Researcher: This site asks a binder to cover exposed hydrophobic side chains while also satisfying polar loops and a rim rich in lysine and arginine. The target is a restriction endonuclease subunit S from Eubacteriales, possibly just one domain of it, and the binder is an 84-residue minibinder.

Target sequence: MNELTANTDKKLKHILAEPIVLGASISPAEFDESGNAYYVSMATIKTLEIELDDTQLVSDRYFKKKKDDKSVQMYDIIIARSGVAIGKSAIIKDDFEGIFADFTMRIRIDNTKYNPIFTYYYIRTKYFQYLIEVYKKGLQNQNIFPIVLKEFPIPDIALSEQAKIVAKIQNTLAKQDNIKEEIEHLRNQIDETILHIIRE

Starting binder sequence: SRAIYNEFFEDVNNRGDKAVDKYGDDDPEFKRKVVDLRHIYVDGFADVIKFLGLDDEELIEAADELLAFFQDDLQDIVEEQLNQ

Folding the sequences together gives this model.
Amino acid sequence: MNELTANTDKKLKHILAEPIVLGASISPAEFDESGNAYYVSMATIKTLEIELDDTQLVSDRYFKKKKDDKSVQMYDIIIARSGVAIGKSAIIKDDFEGIFADFTMRIRIDNTKYNPIFTYYYIRTKYFQYLIEVYKKGLQNQNIFPIVLKEFPIPDIALSEQAKIVAKIQNTLAKQDNIKEEIEHLRNQIDETILHIIRE
Amino acid sequence: SRAIYNEFFEDVNNRGDKAVDKYGDDDPEFKRKVVDLRHIYVDGFADVIKFLGLDDEELIEAADELLAFFQDDLQDIVEEQLNQ
Repeated sequence: MNELTANTDKKLKHILAEPIVLGASISPAEFDESGNAYYVSMATIKTLEIELDDTQLVSDRYFKKKKDDKSVQMYDIIIARSGVAIGKSAIIKDDFEGIFADFTMRIRIDNTKYNPIFTYYYIRTKYFQYLIEVYKKGLQNQNIFPIVLKEFPIPDIALSEQAKIVAKIQNTLAKQDNIKEEIEHLRNQIDETILHIIRE
Repeated sequence: SRAIYNEFFEDVNNRGDKAVDKYGDDDPEFKRKVVDLRHIYVDGFADVIKFLGLDDEELIEAADELLAFFQDDLQDIVEEQLNQ
């Protein structure tokens, strides 16, 4: 039992707005560059965000068929349920239409009970990921199902404290992004300086 | 608990067999996808039994939940076959 959950009876299932839902498969024929919705897959899940630039669009017909049960909305958490990527996750922070992929699960948090962004950050911690790694070592077919995942412990922390933690983490990430922008700007200046020198 | 596992195994196999009979059209790739899906869920239920220590009532509920997920995934495979 980790330090965050040592004295808690709270489990993931207790903070869900709905039961965990499995994603939808897609045939290659349903990818359509003229479509209006994205196929959210393990390939589009990056460290802290979904990368839409590399994400394929689906046909309007496929989206219409799947949207009632398999669409995403703001603050949904999408987590991989199969293979070496089990536990890899992203939270929906942008306003877009999407269907989440078959080897992923949708976790929709009841925001009257827990902050979805806090829950996502906890899922990303070494504490939650350790629970996944322990479970994975016993699997025959590297798959985890909602019935197991929903039983994982979560920290028993008041909503007001969750909001404070989220604000601290978001402030730190914003500082990190500013530094990355400064580095990219400096690199572009160096490239232009070298190009000017070589052309002369 | 063994009887519950065996019933789940039979349910998964029967639903897979029906799908292959109705939509398979002698397509070995479709048959392979259905067989692979059966193995995922049968092994998955065995893993649930091993790690959760469920009583018989909880095992029946787990089997029902996994069977519903199996059917959802199976329906996706069938829809892909129909769109060929």

Modeller: All the structures and binding effects we discuss are computed, and none is measured. The binder meets the target mainly through its second and third helices. The starting design is our first running best, and each mutant is built from and compared with the running best.

Researcher: What happens with E65D and D76P, both in the binder's third helix?

Modeller: The calculation strongly disfavors the pair. E65 originally lies against target I147 and forms a salt bridge with K150, while D76 hydrogen-bonds to the target's S25 backbone and pairs with K66. The mutant has no reliable placement. Aspartate shortens the reach and proline disrupts helices, so either could be responsible.

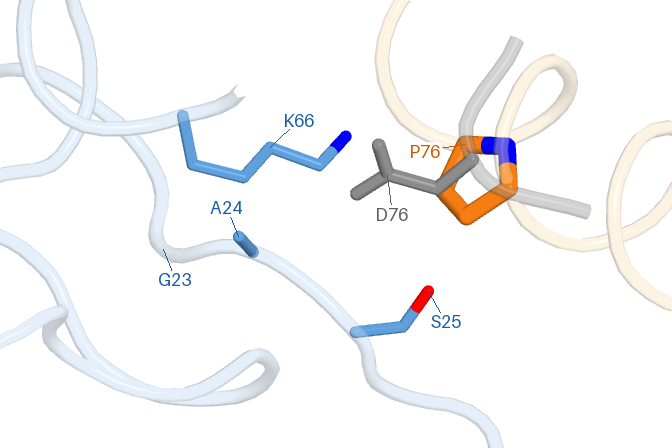
D76P near target S25 and K66, with the old side chain in gray, the new one in orange and target residues in blue. In every panel, a dashed line is a polar contact in that particular model; the text goes by what most predictions agree on, which may be fewer bonds.

Researcher: And Y41W with F51Q, in the second helix?

Modeller: This mutant is also strongly disfavored, and its pose is uncertain. Y41 normally rests on target F145, and F51 on target Y135. One aromatic grows while the other gives way to a polar amide, and their effects cannot be separated.

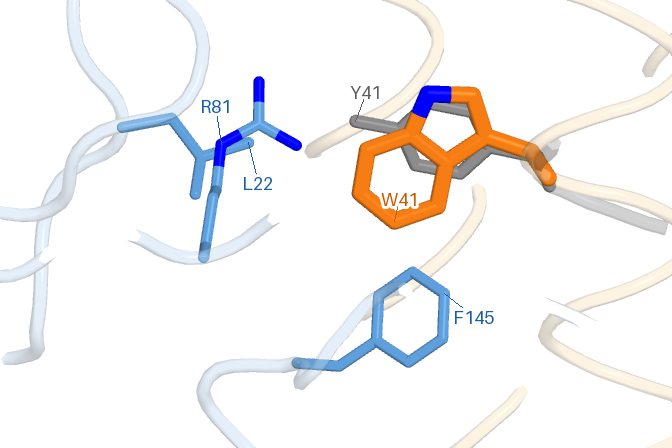
Y41W beside target L22, R81 and F145.

Researcher: What about D43K with A46G, on that same helix?

Modeller: The calculation is essentially indifferent, so the running best stays. D43 touches target Q140 and N141 and hydrogen-bonds to the latter, whereas lysine only grazes them. Glycine gives up A46's faint contact with Q140. That hydrogen bond seems dispensable, unless the changes offset each other.

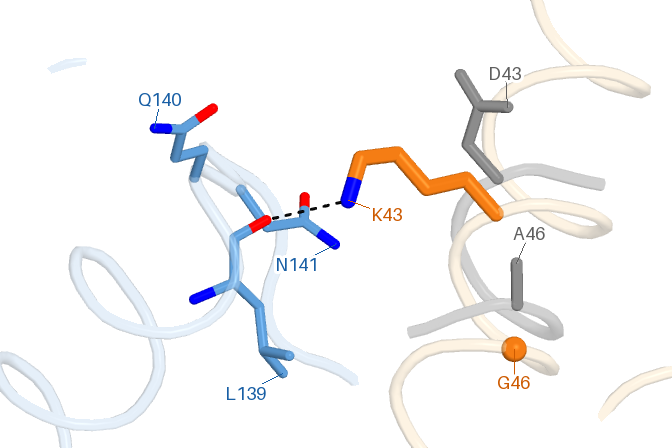
D43K and A46G near target L139, Q140 and N141.

Researcher: How do D47N and D76W fare together?

Modeller: They are heavily disfavored. D47, in the second helix, sits against target L139 and accepts a hydrogen bond from the Q140 backbone. The mutant, which finds no dependable pose, removes that residue's charge and puts a bulky ring where D76 meets target S25 and K66. Either change might do the damage.

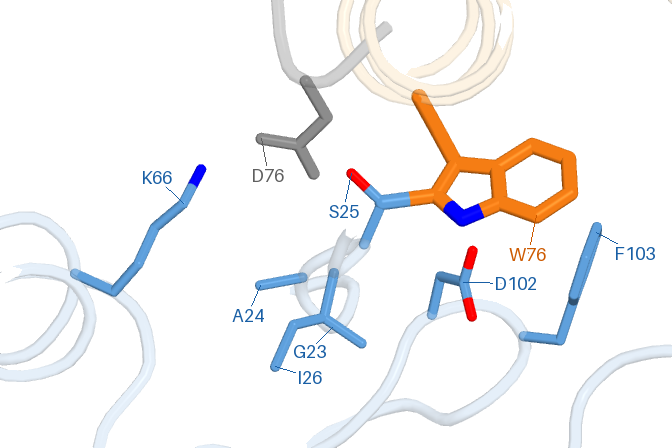
D76W among target residues including S25, K66 and F103.

Researcher: Suppose the third helix takes L66R and F69W.

Modeller: The calculation disfavors that by a wide margin. Binder L66 contacts target F145, and F69 covers target L22 and P146. No trustworthy complex emerges, but a charge and a larger ring could each fit this nonpolar patch poorly.

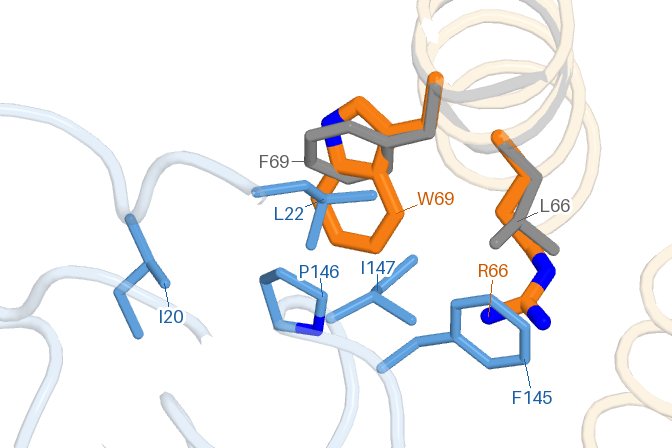
L66R and F69W overlaid on the earlier design's pose, near target L22, F145 and P146.

Researcher: What does F51L do alone?

Modeller: It is disfavored. Leucine keeps the phenylalanine's contact with target Y135 and also touches G138, so lost partners do not explain the result. A flat ring may simply suit that surface better than a branched side chain.

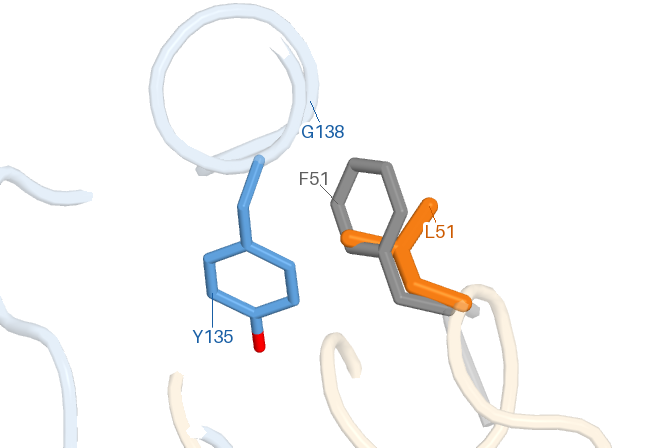
F51L beside target Y135 and G138.

Researcher: And E65M?

Modeller: The calculation disfavors it and leaves the binder's placement in doubt. Methionine could in principle cover target I147 as glutamate does, but cannot form the salt bridge with K150. I infer that the charge matters here.

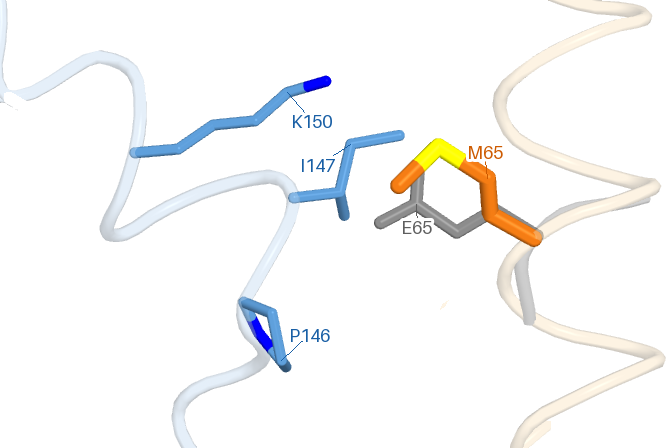
E65M near target P146, I147 and K150.

Researcher: What comes of D43P?

Modeller: It is strongly disfavored, with no credible pose replacing the contacts to target Q140 and N141. Since the mutant with lysine here is tolerated, the likelier problem is the backbone: proline lacks the amide hydrogen that a helix relies on.

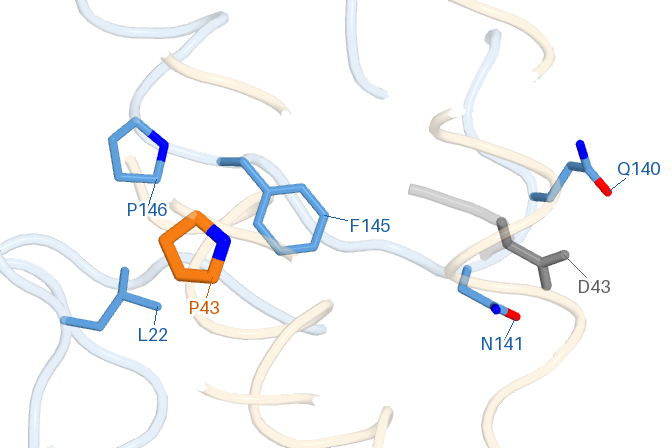
D43P overlaid on the earlier design's pose, near target Q140, N141 and F145.

Researcher: How does L66V compare?

Modeller: Valine is disfavored by the calculation, and the binding arrangement becomes unclear. It is shorter than leucine and may fail to reach target F145. Its branching next to the backbone also suits helices less well.

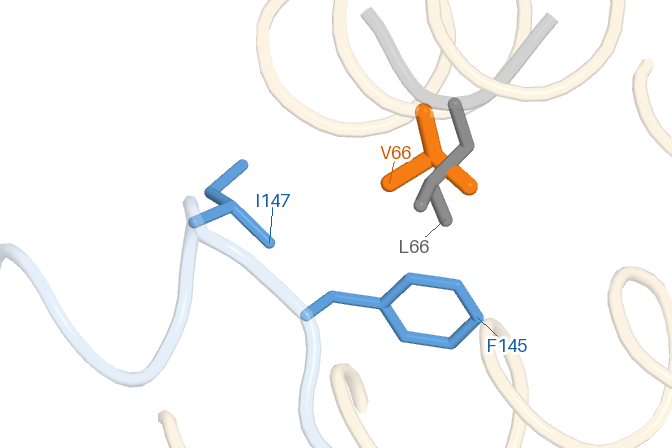
L66V beside target F145 and I147.

Researcher: What about D47E?

Modeller: That change is disfavored too, and yields no reliable pose. The charge is preserved, but an extra methylene may carry the carboxylate out of position for the target's Q140 backbone, or disturb the fit against L139.

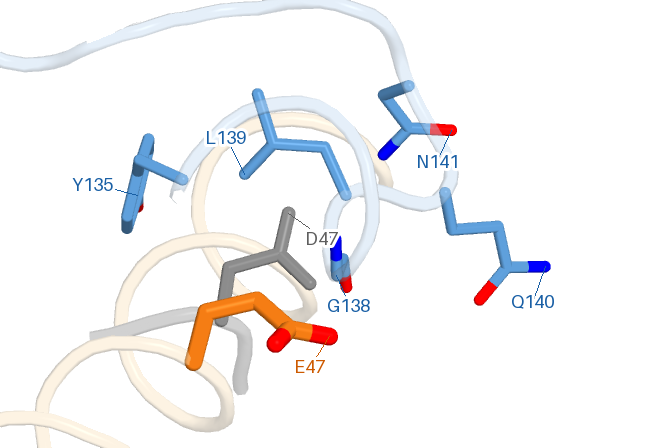
D47E along target G138, L139, Q140 and N141.

Researcher: What is the result for F69I?

Modeller: The calculation disfavors isoleucine and cannot place the mutant with confidence. Phenylalanine spans target L22 and P146, and a smaller, branched side chain probably covers them less well.

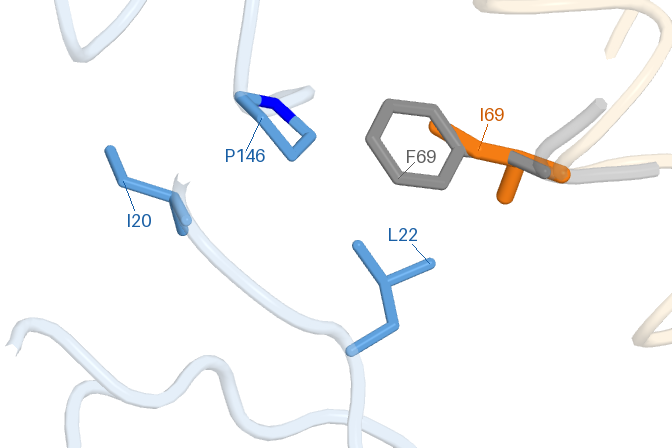
F69I near target I20, L22 and P146.

Researcher: And F69V?

Modeller: Valine is likewise disfavored. It still touches target L22 but loses P146. With isoleucine and the tryptophan-containing mutant also falling short, this spot appears to suit phenylalanine's particular size and shape.

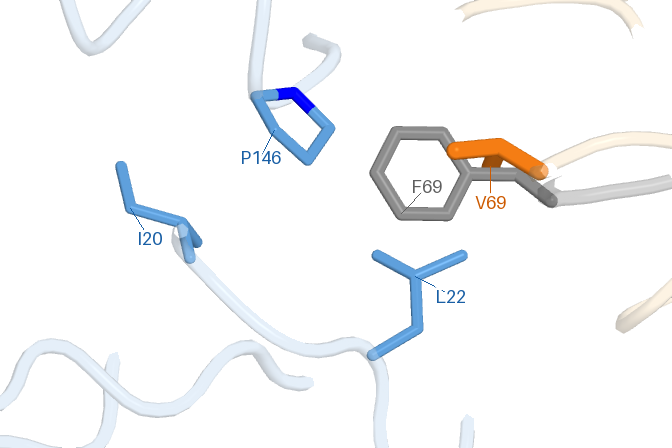
F69V near target I20, L22 and P146.

Researcher: What if D76Y accompanies E79V, further along the third helix?

Modeller: The combination is heavily disfavored. Both acids originally form salt bridges with target K66, and D76 also holds the S25 backbone. The mutant removes both charges and has no convincing pose. Every change at binder position 76 comes paired with another, so its own importance remains an inference.

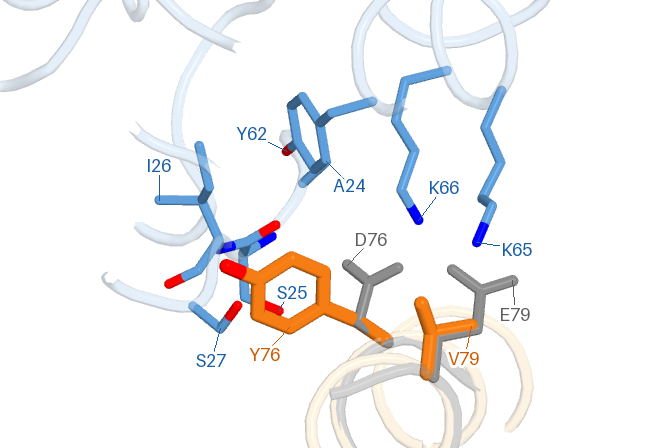
D76Y and E79V overlaid on the earlier design's pose, near target S25, K65 and K66.

Researcher: How does L66M fare?

Modeller: The calculation strongly favors it, and it becomes the running best. Methionine keeps leucine's contact with target F145 and adds I147, while binder V48 gains contact with target V148. A long, flexible, uncharged side chain seems to fill this space, which would fit the results with short valine and charged arginine.

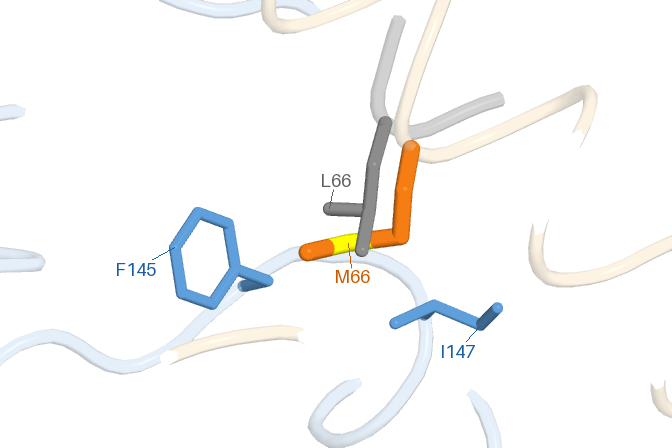
L66M beside target F145 and I147.

Researcher: With M66 in place, what does L52A do, in the loop after the second helix?

Modeller: It is disfavored. In the running best, L52 lies against target E151, whereas alanine makes no lasting contact. Binder F69 gains target I147, but V48 loses target V148, and hydrogen bonds from binder D47 to Q140 and binder K50 to the G138 backbone disappear. Leucine may help seat the whole neighboring helix.

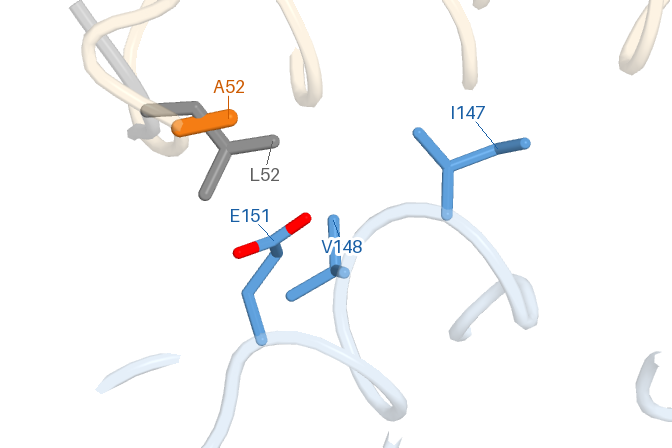
L52A near target I147, V148 and E151.

Researcher: What about D43A with the third-helix change D73Y?

Modeller: The calculation strongly disfavors this mutant, and its placement is unresolved. It removes the side chains that hydrogen-bond to target N141 and pair with target R81, respectively. The earlier tolerance of D43K casts suspicion on the bulky tyrosine, but neither change is isolated.

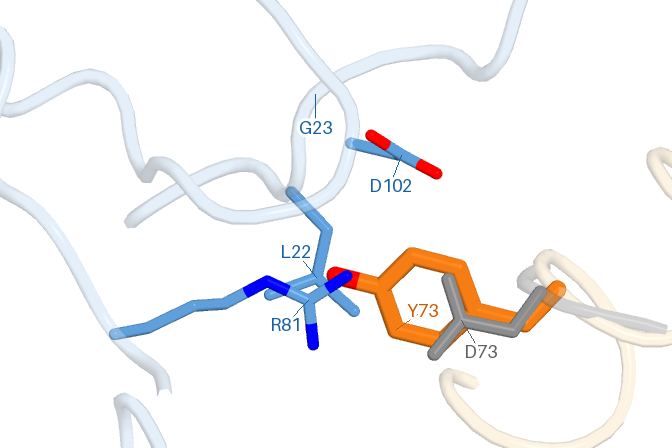
D73Y overlaid on the earlier design's pose, near target L22, R81 and D102.

Researcher: And D73Q with N83D, near the end of the third helix?

Modeller: This pair is favored by the calculation and joins M66 in the running best. Q73 trades the salt bridge with target R81 for contact with L22. Where N83 only brushes target K65, D83 forms salt bridges with R61 and K65, though it also sits near the like-charged E30. The attraction may outweigh that repulsion, but neither change can take the credit alone.

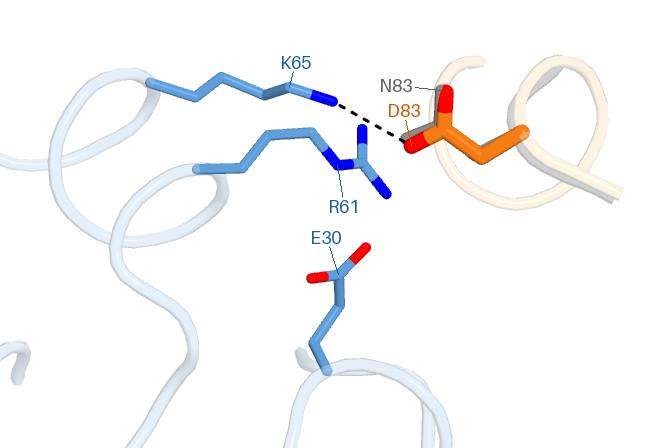
N83D among target E30, R61 and K65.

Researcher: Which design is best overall?

Modeller: The one carrying L66M, D73Q and N83D. The calculation favors it strongly over the start, and its predicted interface is confident.

Final binder sequence: SRAIYNEFFEDVNNRGDKAVDKYGDDDPEFKRKVVDLRHIYVDGFADVIKFLGLDDEELIEAADEMLAFFQDQLQDIVEEQLDQ

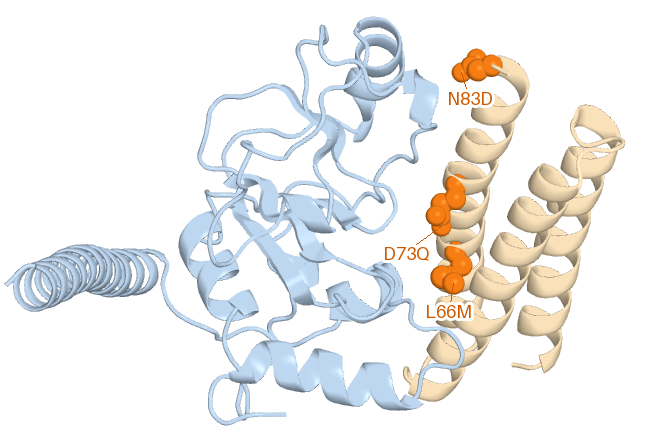
The whole final complex, with the target in pale blue, the binder in pale orange and side chains that differ from the start as orange spheres.

Researcher: So what does this target want from a binder?

Modeller: The predictions favor a closely fitted hydrophobic center. That means flexible methionine at binder position 66 against target F145, phenylalanine at 69 over L22 and P146, phenylalanine at 51 against Y135, and leucine at 52 by I147 and E151. Binder Y41 and V48 complete that surface, though neither is varied alone.

Around it, they favor well-placed acids: a short aspartate at binder position 47 for the target's Q140 backbone, and glutamate at 65 for K150. The best design also keeps D76 and E79 facing target K66, and combines neutral glutamine at 73 with aspartate at 83, the latter facing target R61 and K65. Binder position 43 appears more forgiving of side-chain chemistry.

The predictions argue against proline in the contacting helices, smaller side chains in the hydrophobic center, lengthening D47 and neutralizing E65. Bulkier aromatics at 41, 69, 73 or 76 also call for caution, although they appear only in disfavored pairs.